Q: A phenylalanine sits in a loop at the binding site of this target, a Fur family transcriptional regulator from Bacteroidota.

The target's sequence is MLLQFNLFFMEASEILRNHKLKKTSPRVAIIEALQSSPLPMGEDEISSMMGSHYDRTTFYRSALTLEEAGILHRIVIDKLLVKYALNEGRHNNAVRSNHAHFFCNHCQKLICLENIHPGPYRLPEGFQSQASEVIIKGLCSKCN

The starting minibinder, 82 residues long, is NKRKRAKKDFKKVYKVFKKKAEKAGKIKNPKKRQAAFEKANFDAGDEAAKVYKKYGSGADMYRAVMRKARRLTRRLIREAEQ

Structure prediction before any mutation:
């Protein structure tokens, strides 16, 4: 068996096949855009890198399919501010990353804080945690 | 011809990437090697985006150069772990 790679280095078509998804141009383009950036990306940034005039409906349907398959996830920062990121590699069975994120209010970049994790939290009796997200907002070192 | 100049600039991005990737593949420590491959690929992405912005076109060539970069990275990772 050859080496396993995280989603950053796999071919987009192979990622889709491994998640039992049909290869379509929008799906490939979204994955490739996210593979080319170290930071989570907004819809406008992804669309500009897709290289065609995809309409918003095609983007949202494709992104939803990829999210449901566990290839990417959304990070909701504010009412109308959403970023998209690839999940970690398939060796984690497409489990979403559970690290804190920092959002800079000035430059609007979302930075992954890989050494800062949500929880563990003590929950009331009968509660079962399935996911936690921490978004820290402020000014990054370049904008402070 | 804009498209011809863009193609030349994208090829230059790949040539710079290839040198960085080959250096990264020689790093013995797997964690440091992985980080170096990531940096090389993201630097190439930044440079390819500049070429795309400069000519206002060439998204096909941008995605193609980044596919080549990832493919070489995969090969070099396999070779380093033999």
């Amino acid at each position: 068996m050859l080496l396993q790679f995280n989603l950053f280095f796999m071919e987009a078509s192979e990622i889709l096949r491994n998640h039992k998804l049909k290869k379509t141009s929008p799906r490939v383009a979204i994955i490739e855009a996210l593979q080319s950036s170290p930071l989570p990306m907004g819809e406008d940034e992804i669309s500009s890198m897709m290289g065609s005039h995809y309409d918003r409906t095609t983007f949202y349907r494709s992104a939803l399919t990829l999210e449901e398959a566990g290839i990417l996830h959304r990070i909701v920062i504010d009412k109308l501010l959403v970023k998209y990121a690839l999940n970690e590699g398939r060796h984690n069975n497409a489990v979403r990353s559970n690290h804190a994120h920092f959002f800079c209010n000035h430059c609007q970049k979302l930075i992954c804080l890989e050494n800062i994790h949500p929880g563990p939290y003590r929950l009331p009796e009968g509660f079962q945690s399935q996911a936690s997200e921490v978004i820290i907002k402020g000014l990054c070192s370049k904008c402070n | 011809n804009k498209r011809k100049r863009a193609k030349k600039d994208f090829k230059k991005v790949y040539k710079v990437f290839k040198k960085k990737a080959e250096k990264a593949g020689k790093i013995k420590n797997p964690k440091k090697r992985q980080a170096a491959f990531e940096k090389a690929n993201f630097d190439a992405g930044d440079e390819a985006a500049k070429v795309y912005k400069k000519y206002g076109s060439g998204a096909d060539m941008y995605r193609a150069v980044m596919r080549k970069a990832r493919r070489l990275t995969r090969r070099l990772i396999r070779e380093a772990e033999q």

How should I read the comparisons between its mutants?

A: Every structure and every change in binding is a prediction rather than a measurement. Mutations are always in the binder, and each mutant is compared with the template, the best design so far.

Q: What does p.Gln34Val do in helix 2?

A: Gln34 only grazes target Asn6 and Phe9. The mutant is predicted to bind better and becomes the template. Valine just brushes Phe9, and binder Glu81 loses its packing against target Leu3, so the contacts do not explain the gain.

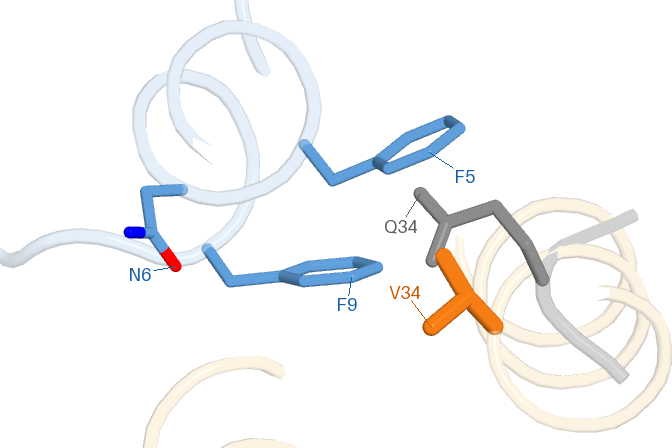
The site of p.Gln34Val, with the old side chain gray, the new one orange, and target Phe5, Asn6 and Phe9 blue. Dashes in these pictures mark polar contacts in a single prediction; the discussion ignores those that don't recur across predictions.

Q: What about p.Ala49Ile, p.Arg70Leu and p.Thr73Lys together?

A: Ala49, in helix 2, lightly touches target Met49. In helix 3, Thr73 and Arg70 lie against target Phe9, and Arg70 also makes a salt bridge with target Glu32 and a hydrogen bond to Gln35. Predicted affinity is far lower. No reliable binding pose emerges. Losing the arginine's polar bonds may contribute, but the mutations cannot be separated.

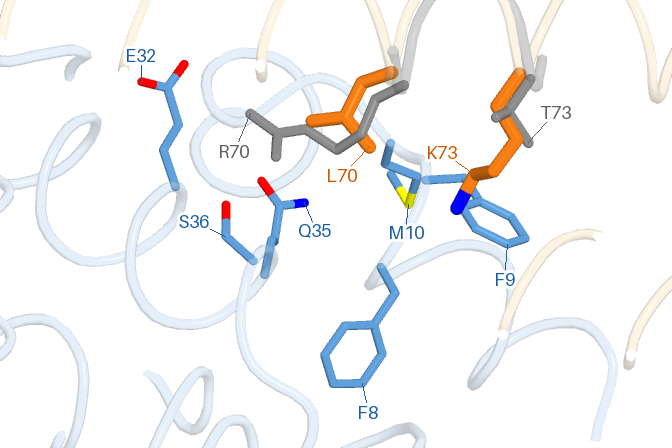
The p.Arg70Leu and p.Thr73Lys mutations, overlaid on the template's pose near target Phe9, Glu32 and Gln35.

Q: And p.Phe42Asn?

A: Phe42, in helix 2, rests against target Phe8, Ser36, Ser37 and Pro38. The calculation strongly disfavors the mutant. Asparagine keeps only Pro38, probably because a small polar group cannot cover this mostly loop surface as the ring does.

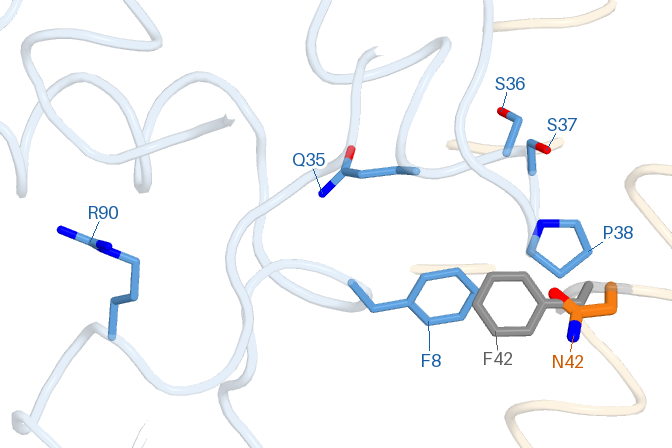
The p.Phe42Asn site with target Phe8, Ser36, Ser37 and Pro38.

Q: How does p.Arg70Lys fare?

A: Arg70 links target Phe9, Glu32 and Gln35. This mutant is predicted to bind far worse. It cannot be placed confidently on the target, which suggests that charge alone is insufficient. Arginine's flat guanidinium group can pack and donate hydrogen bonds in a geometry that lysine cannot match.

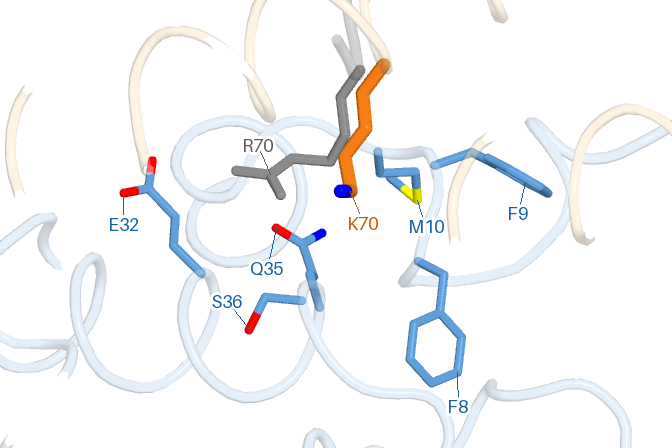
A close-up of p.Arg70Lys with target Phe9, Glu32 and Gln35.

Q: What happens with p.Met66Gln?

A: Met66, in helix 3, sits against target Ser36. Predicted affinity drops sharply, and the pose becomes uncertain. Glutamine is similar in size, so the cost may lie in burying its polar amide.

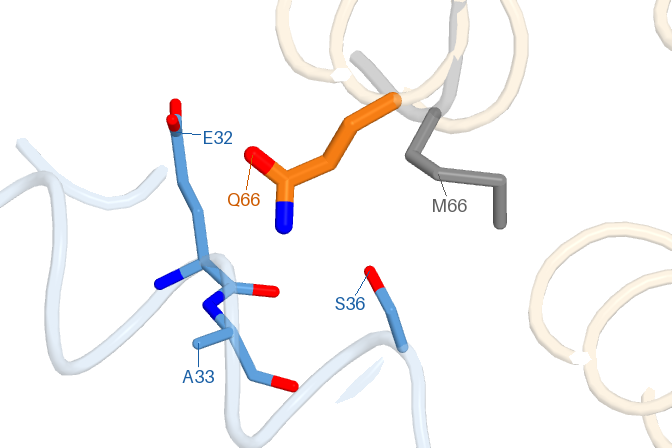
The p.Met66Gln mutation, overlaid on the template's pose near target Glu32, Ala33 and Ser36.

Q: And p.Tyr52Leu?

A: Tyr52, in helix 2, leans on target Ser48 and hydrogen-bonds to its backbone. The calculation favors the mutant, which becomes the template. Leucine meets target Met49 instead, and binder Arg63 gains a hydrogen bond to that methionine's backbone. A nonpolar fit to methionine seems worth more than the tyrosine's bond.

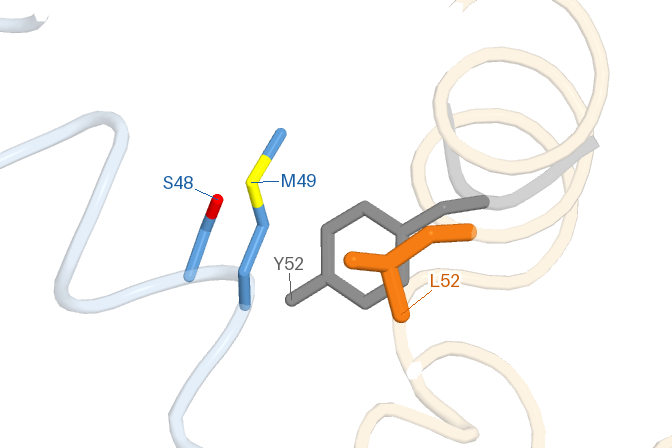
The p.Tyr52Leu site beside target Ser48 and Met49.

Q: What comes of combining p.Ala49Gly, p.Arg67Met and p.Arg71Gln?

A: Ala49 grazes target Met49, while Arg67 and Arg71 in helix 3 form salt bridges with target Glu32 and Glu11, respectively. Predicted binding is much worse. Gly49 and Met67 hold no lasting contact, and Gln71 scarcely reaches Glu11. Losing both charge pairs is a plausible cause, though glycine may also loosen helix 2.

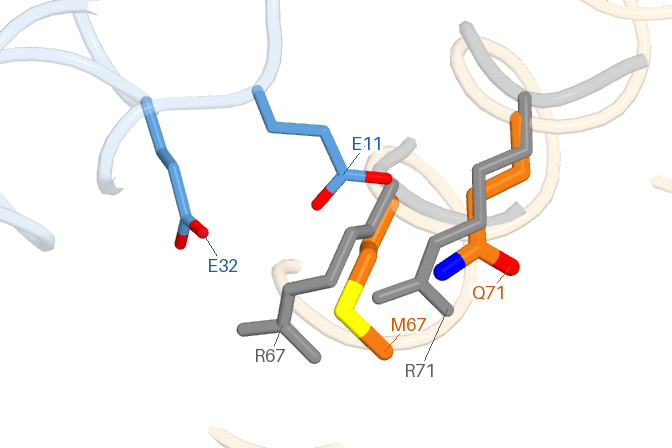
The p.Arg67Met and p.Arg71Gln sites with target Glu11 and Glu32.

Q: What about p.Glu81Gly?

A: Glu81, at the end of helix 3, touches target Met1. Predicted affinity is about the same, so the template stays. Glycine makes no stable contact, suggesting that this peripheral interaction adds little.

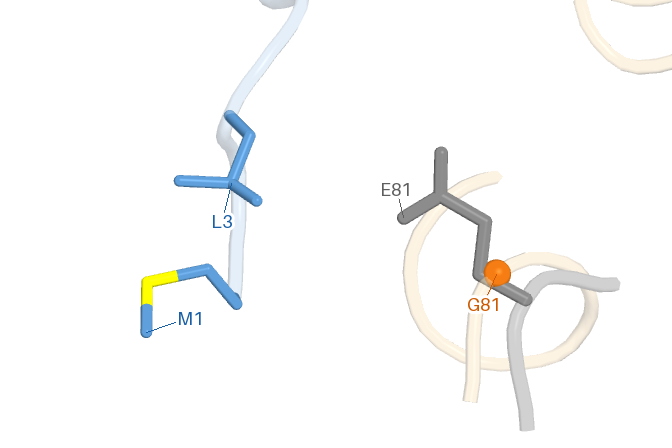
A view of p.Glu81Gly with target Met1 and Leu3.

Q: And p.Phe37Leu with p.Leu52Tyr and p.Thr73Met?

A: Phe37, in helix 2, and Thr73 both meet target Phe9, and Leu52 meets target Met49. The combination is heavily disfavored by the calculation. Met73 still packs against Phe9, Leu37 hardly reaches it, and Tyr52 returns to target Ser48. Undoing the favored leucine probably costs something, but the other mutations may contribute.

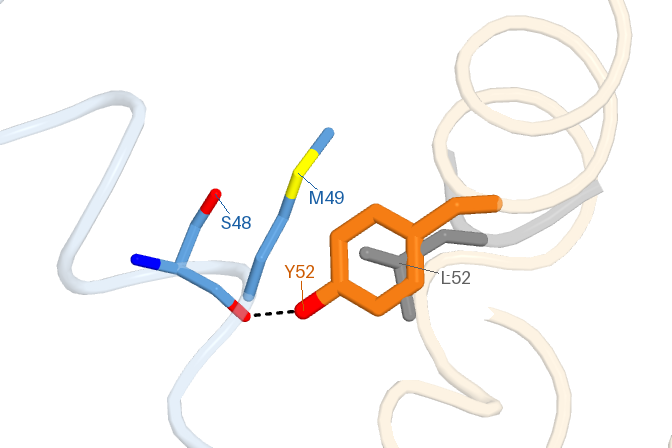
The p.Leu52Tyr site with target Ser48 and Met49.

Q: What does p.Glu38Met do?

A: Glu38, in helix 2, hydrogen-bonds to target Asn6 and lies against Phe9. Predicted binding is essentially unchanged, and the template is kept. Methionine contacts target Phe8 and Phe9, so added nonpolar packing may offset the lost bond.

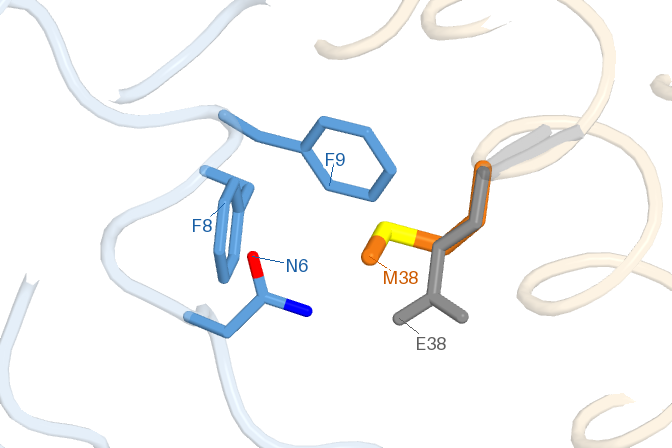
A close-up of p.Glu38Met with target Asn6, Phe8 and Phe9.

Q: How about p.Val34Leu, p.Arg70Val and p.Arg74Val?

A: Val34 brushes target Phe9, Arg74 packs against it from helix 3, and Arg70 engages it along with target Glu32 and Gln35. Predicted affinity is much lower, with no dependable pose. This fits the other replacements of Arg70, although the accompanying mutations could share the blame.

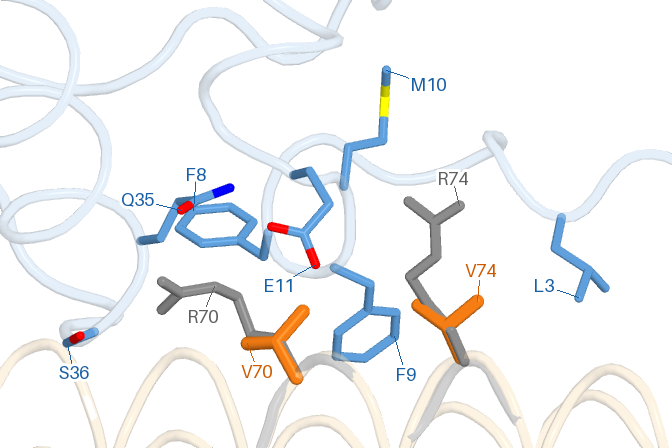
The p.Arg70Val and p.Arg74Val mutations, overlaid on the template's pose near target Phe9, Glu11 and Gln35.

Q: What about p.Phe37Pro, p.Tyr62Phe and p.Arg74Lys?

A: Phe37 and Arg74 both contact target Phe9. Tyr62, in helix 3, hydrogen-bonds to target Ser36 and rests on Met49. The mutant is predicted to bind better, and all three mutations enter the template. Phe62 packs against Ser36 and Met49, Lys74 keeps Phe9, and Pro37 has no persistent contact. Binder Asn41 and Phe42 gain packing against Phe9, so the interface may settle more snugly around that ring, but no single mutation can be credited.

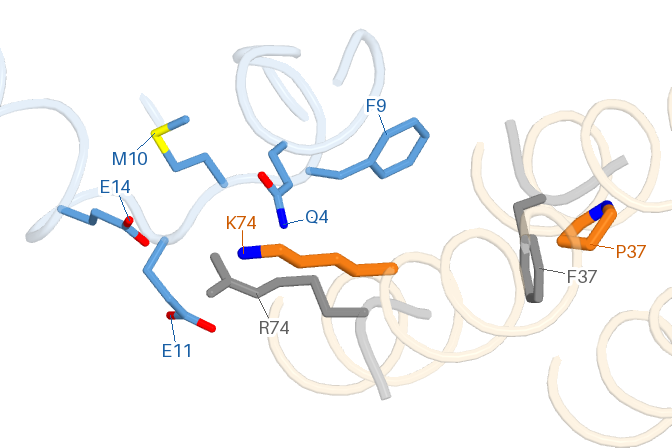
The p.Arg74Lys and p.Phe37Pro sites with target Phe9, Glu11 and Glu14.

Q: And p.Ile77Met?

A: Ile77, in helix 3, touches target Phe9. The calculation has no clear preference, so isoleucine stays. Methionine keeps Phe9 and reaches target Leu3, while binder Met66 loses target Ser36, perhaps an even trade.

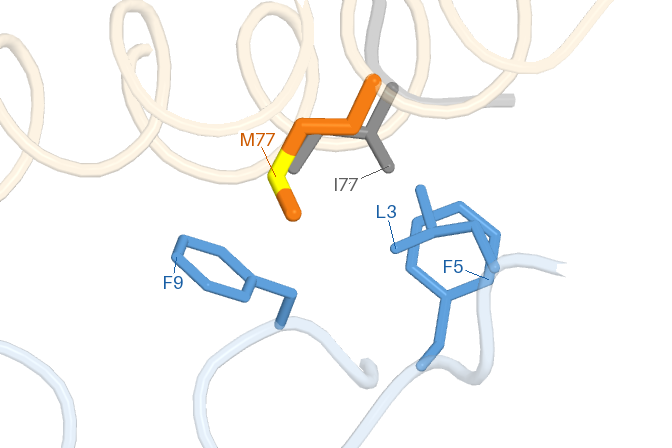
A view of p.Ile77Met with target Leu3, Phe5 and Phe9.

Q: What happens with p.Gly45His?

A: Gly45, in helix 2, makes faint contact with target Ser36. The mutant is predicted to bind much worse. Histidine meets target Ser36, Ser37 and Met49, but binder Arg63, Met66 and Arg71 all lose packing contacts. The bulky ring probably wedges the surfaces apart.

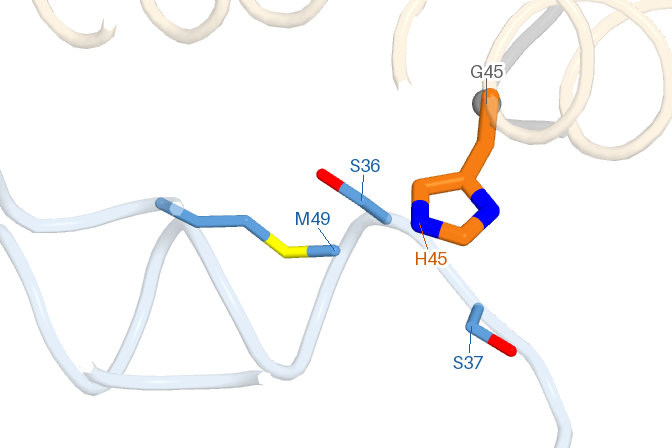
The p.Gly45His site with target Ser36, Ser37 and Met49.

Q: How does p.Arg70Pro fare?

A: Arg70 still lies against target Phe9 and bonds to Glu32 and Gln35. The calculation strongly disfavors the mutant and finds no convincing pose. Proline cannot supply those bonds and may also distort helix 3.

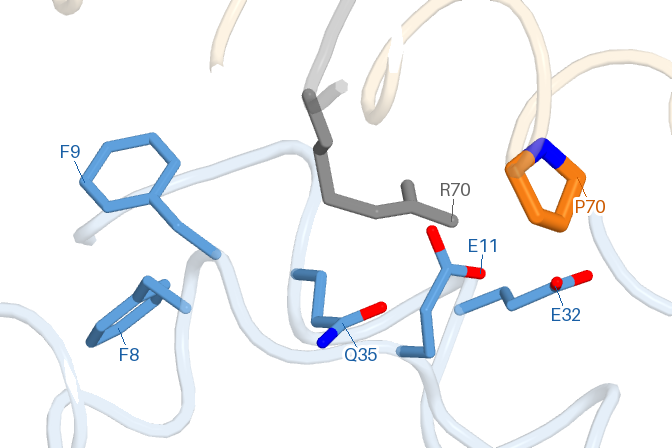
The p.Arg70Pro mutation, overlaid on the template's pose near target Phe9, Glu32 and Gln35.

Q: And p.Arg63Lys?

A: Arg63, in helix 3, touches target Ala29, forms a salt bridge with Glu32, and hydrogen-bonds to the backbone of Met49 and Met50. Predicted affinity hardly moves, and the template stands. Lysine engages only Met50, through packing and a backbone hydrogen bond. Binder Arg67 and Arg70 may be enough to satisfy Glu32.

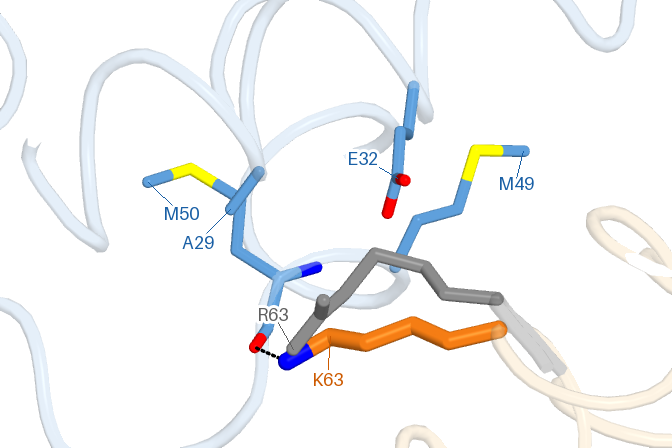
A close-up of p.Arg63Lys with target Ala29, Glu32, Met49 and Met50.

Q: What does p.Asn41Phe do?

A: Asn41, in helix 2, sits against target Phe9. Predicted binding is similar, so the mutation is not kept. Phenylalanine meets the same ring, and binder Arg70 gains a salt bridge with target Glu11. The contacts do not explain why this brings no benefit.

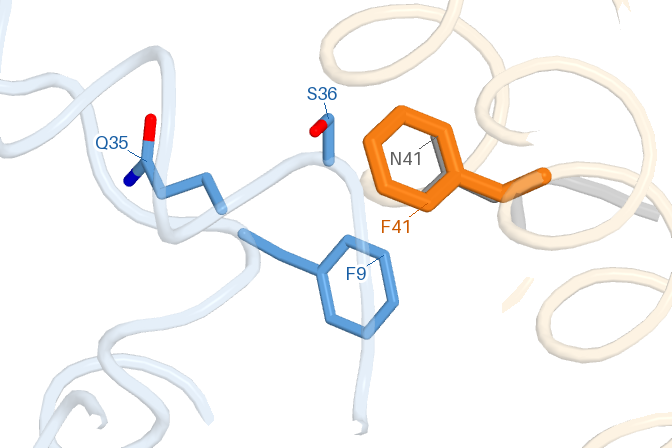
The p.Asn41Phe site with target Phe9, Gln35 and Ser36.

Q: Which design ranks highest overall?

A: It carries p.Gln34Val, p.Phe37Pro, p.Tyr52Leu, p.Tyr62Phe and p.Arg74Lys. It is predicted to bind far better than the starting design, with a confidently modelled interface.

Its sequence is NKRKRAKKDFKKVYKVFKKKAEKAGKIKNPKKRVAAPEKANFDAGDEAAKVLKKYGSGADMFRAVMRKARRLTKRLIREAEQ

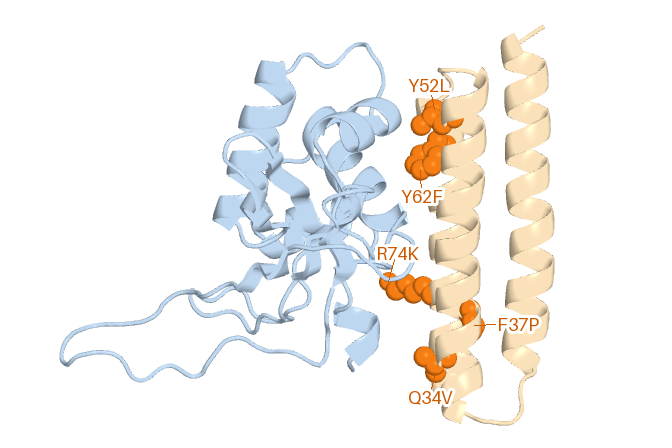
The whole complex, with the target pale blue, the binder pale orange, and side chains that differ from the start as orange spheres.

Q: What does this target want from a binder?

A: The predictions favor arginine at binder position 70, joining target Phe9, Glu32 and Gln35. They also favor an aromatic ring at 42 over target Phe8 and Ser36 to Pro38, methionine at 66 against Ser36, and leucine at 52 against Met49. Valine is preferred to glutamine at 34, for unclear reasons. Phenylalanine at 62 and the arginines at 67 and 71, which face target glutamates, have support only from combined mutations.

Binder positions 38, 41, 73, 74 and 77 help surround target Phe9, but the nonpolar replacements at 38, 41 and 77 bring no predicted gain. Position 63 tolerates lysine, and 81 tolerates glycine. The calculations argue against polar amides at 42 or 66, bulk at 45, and replacing Arg70, even with lysine.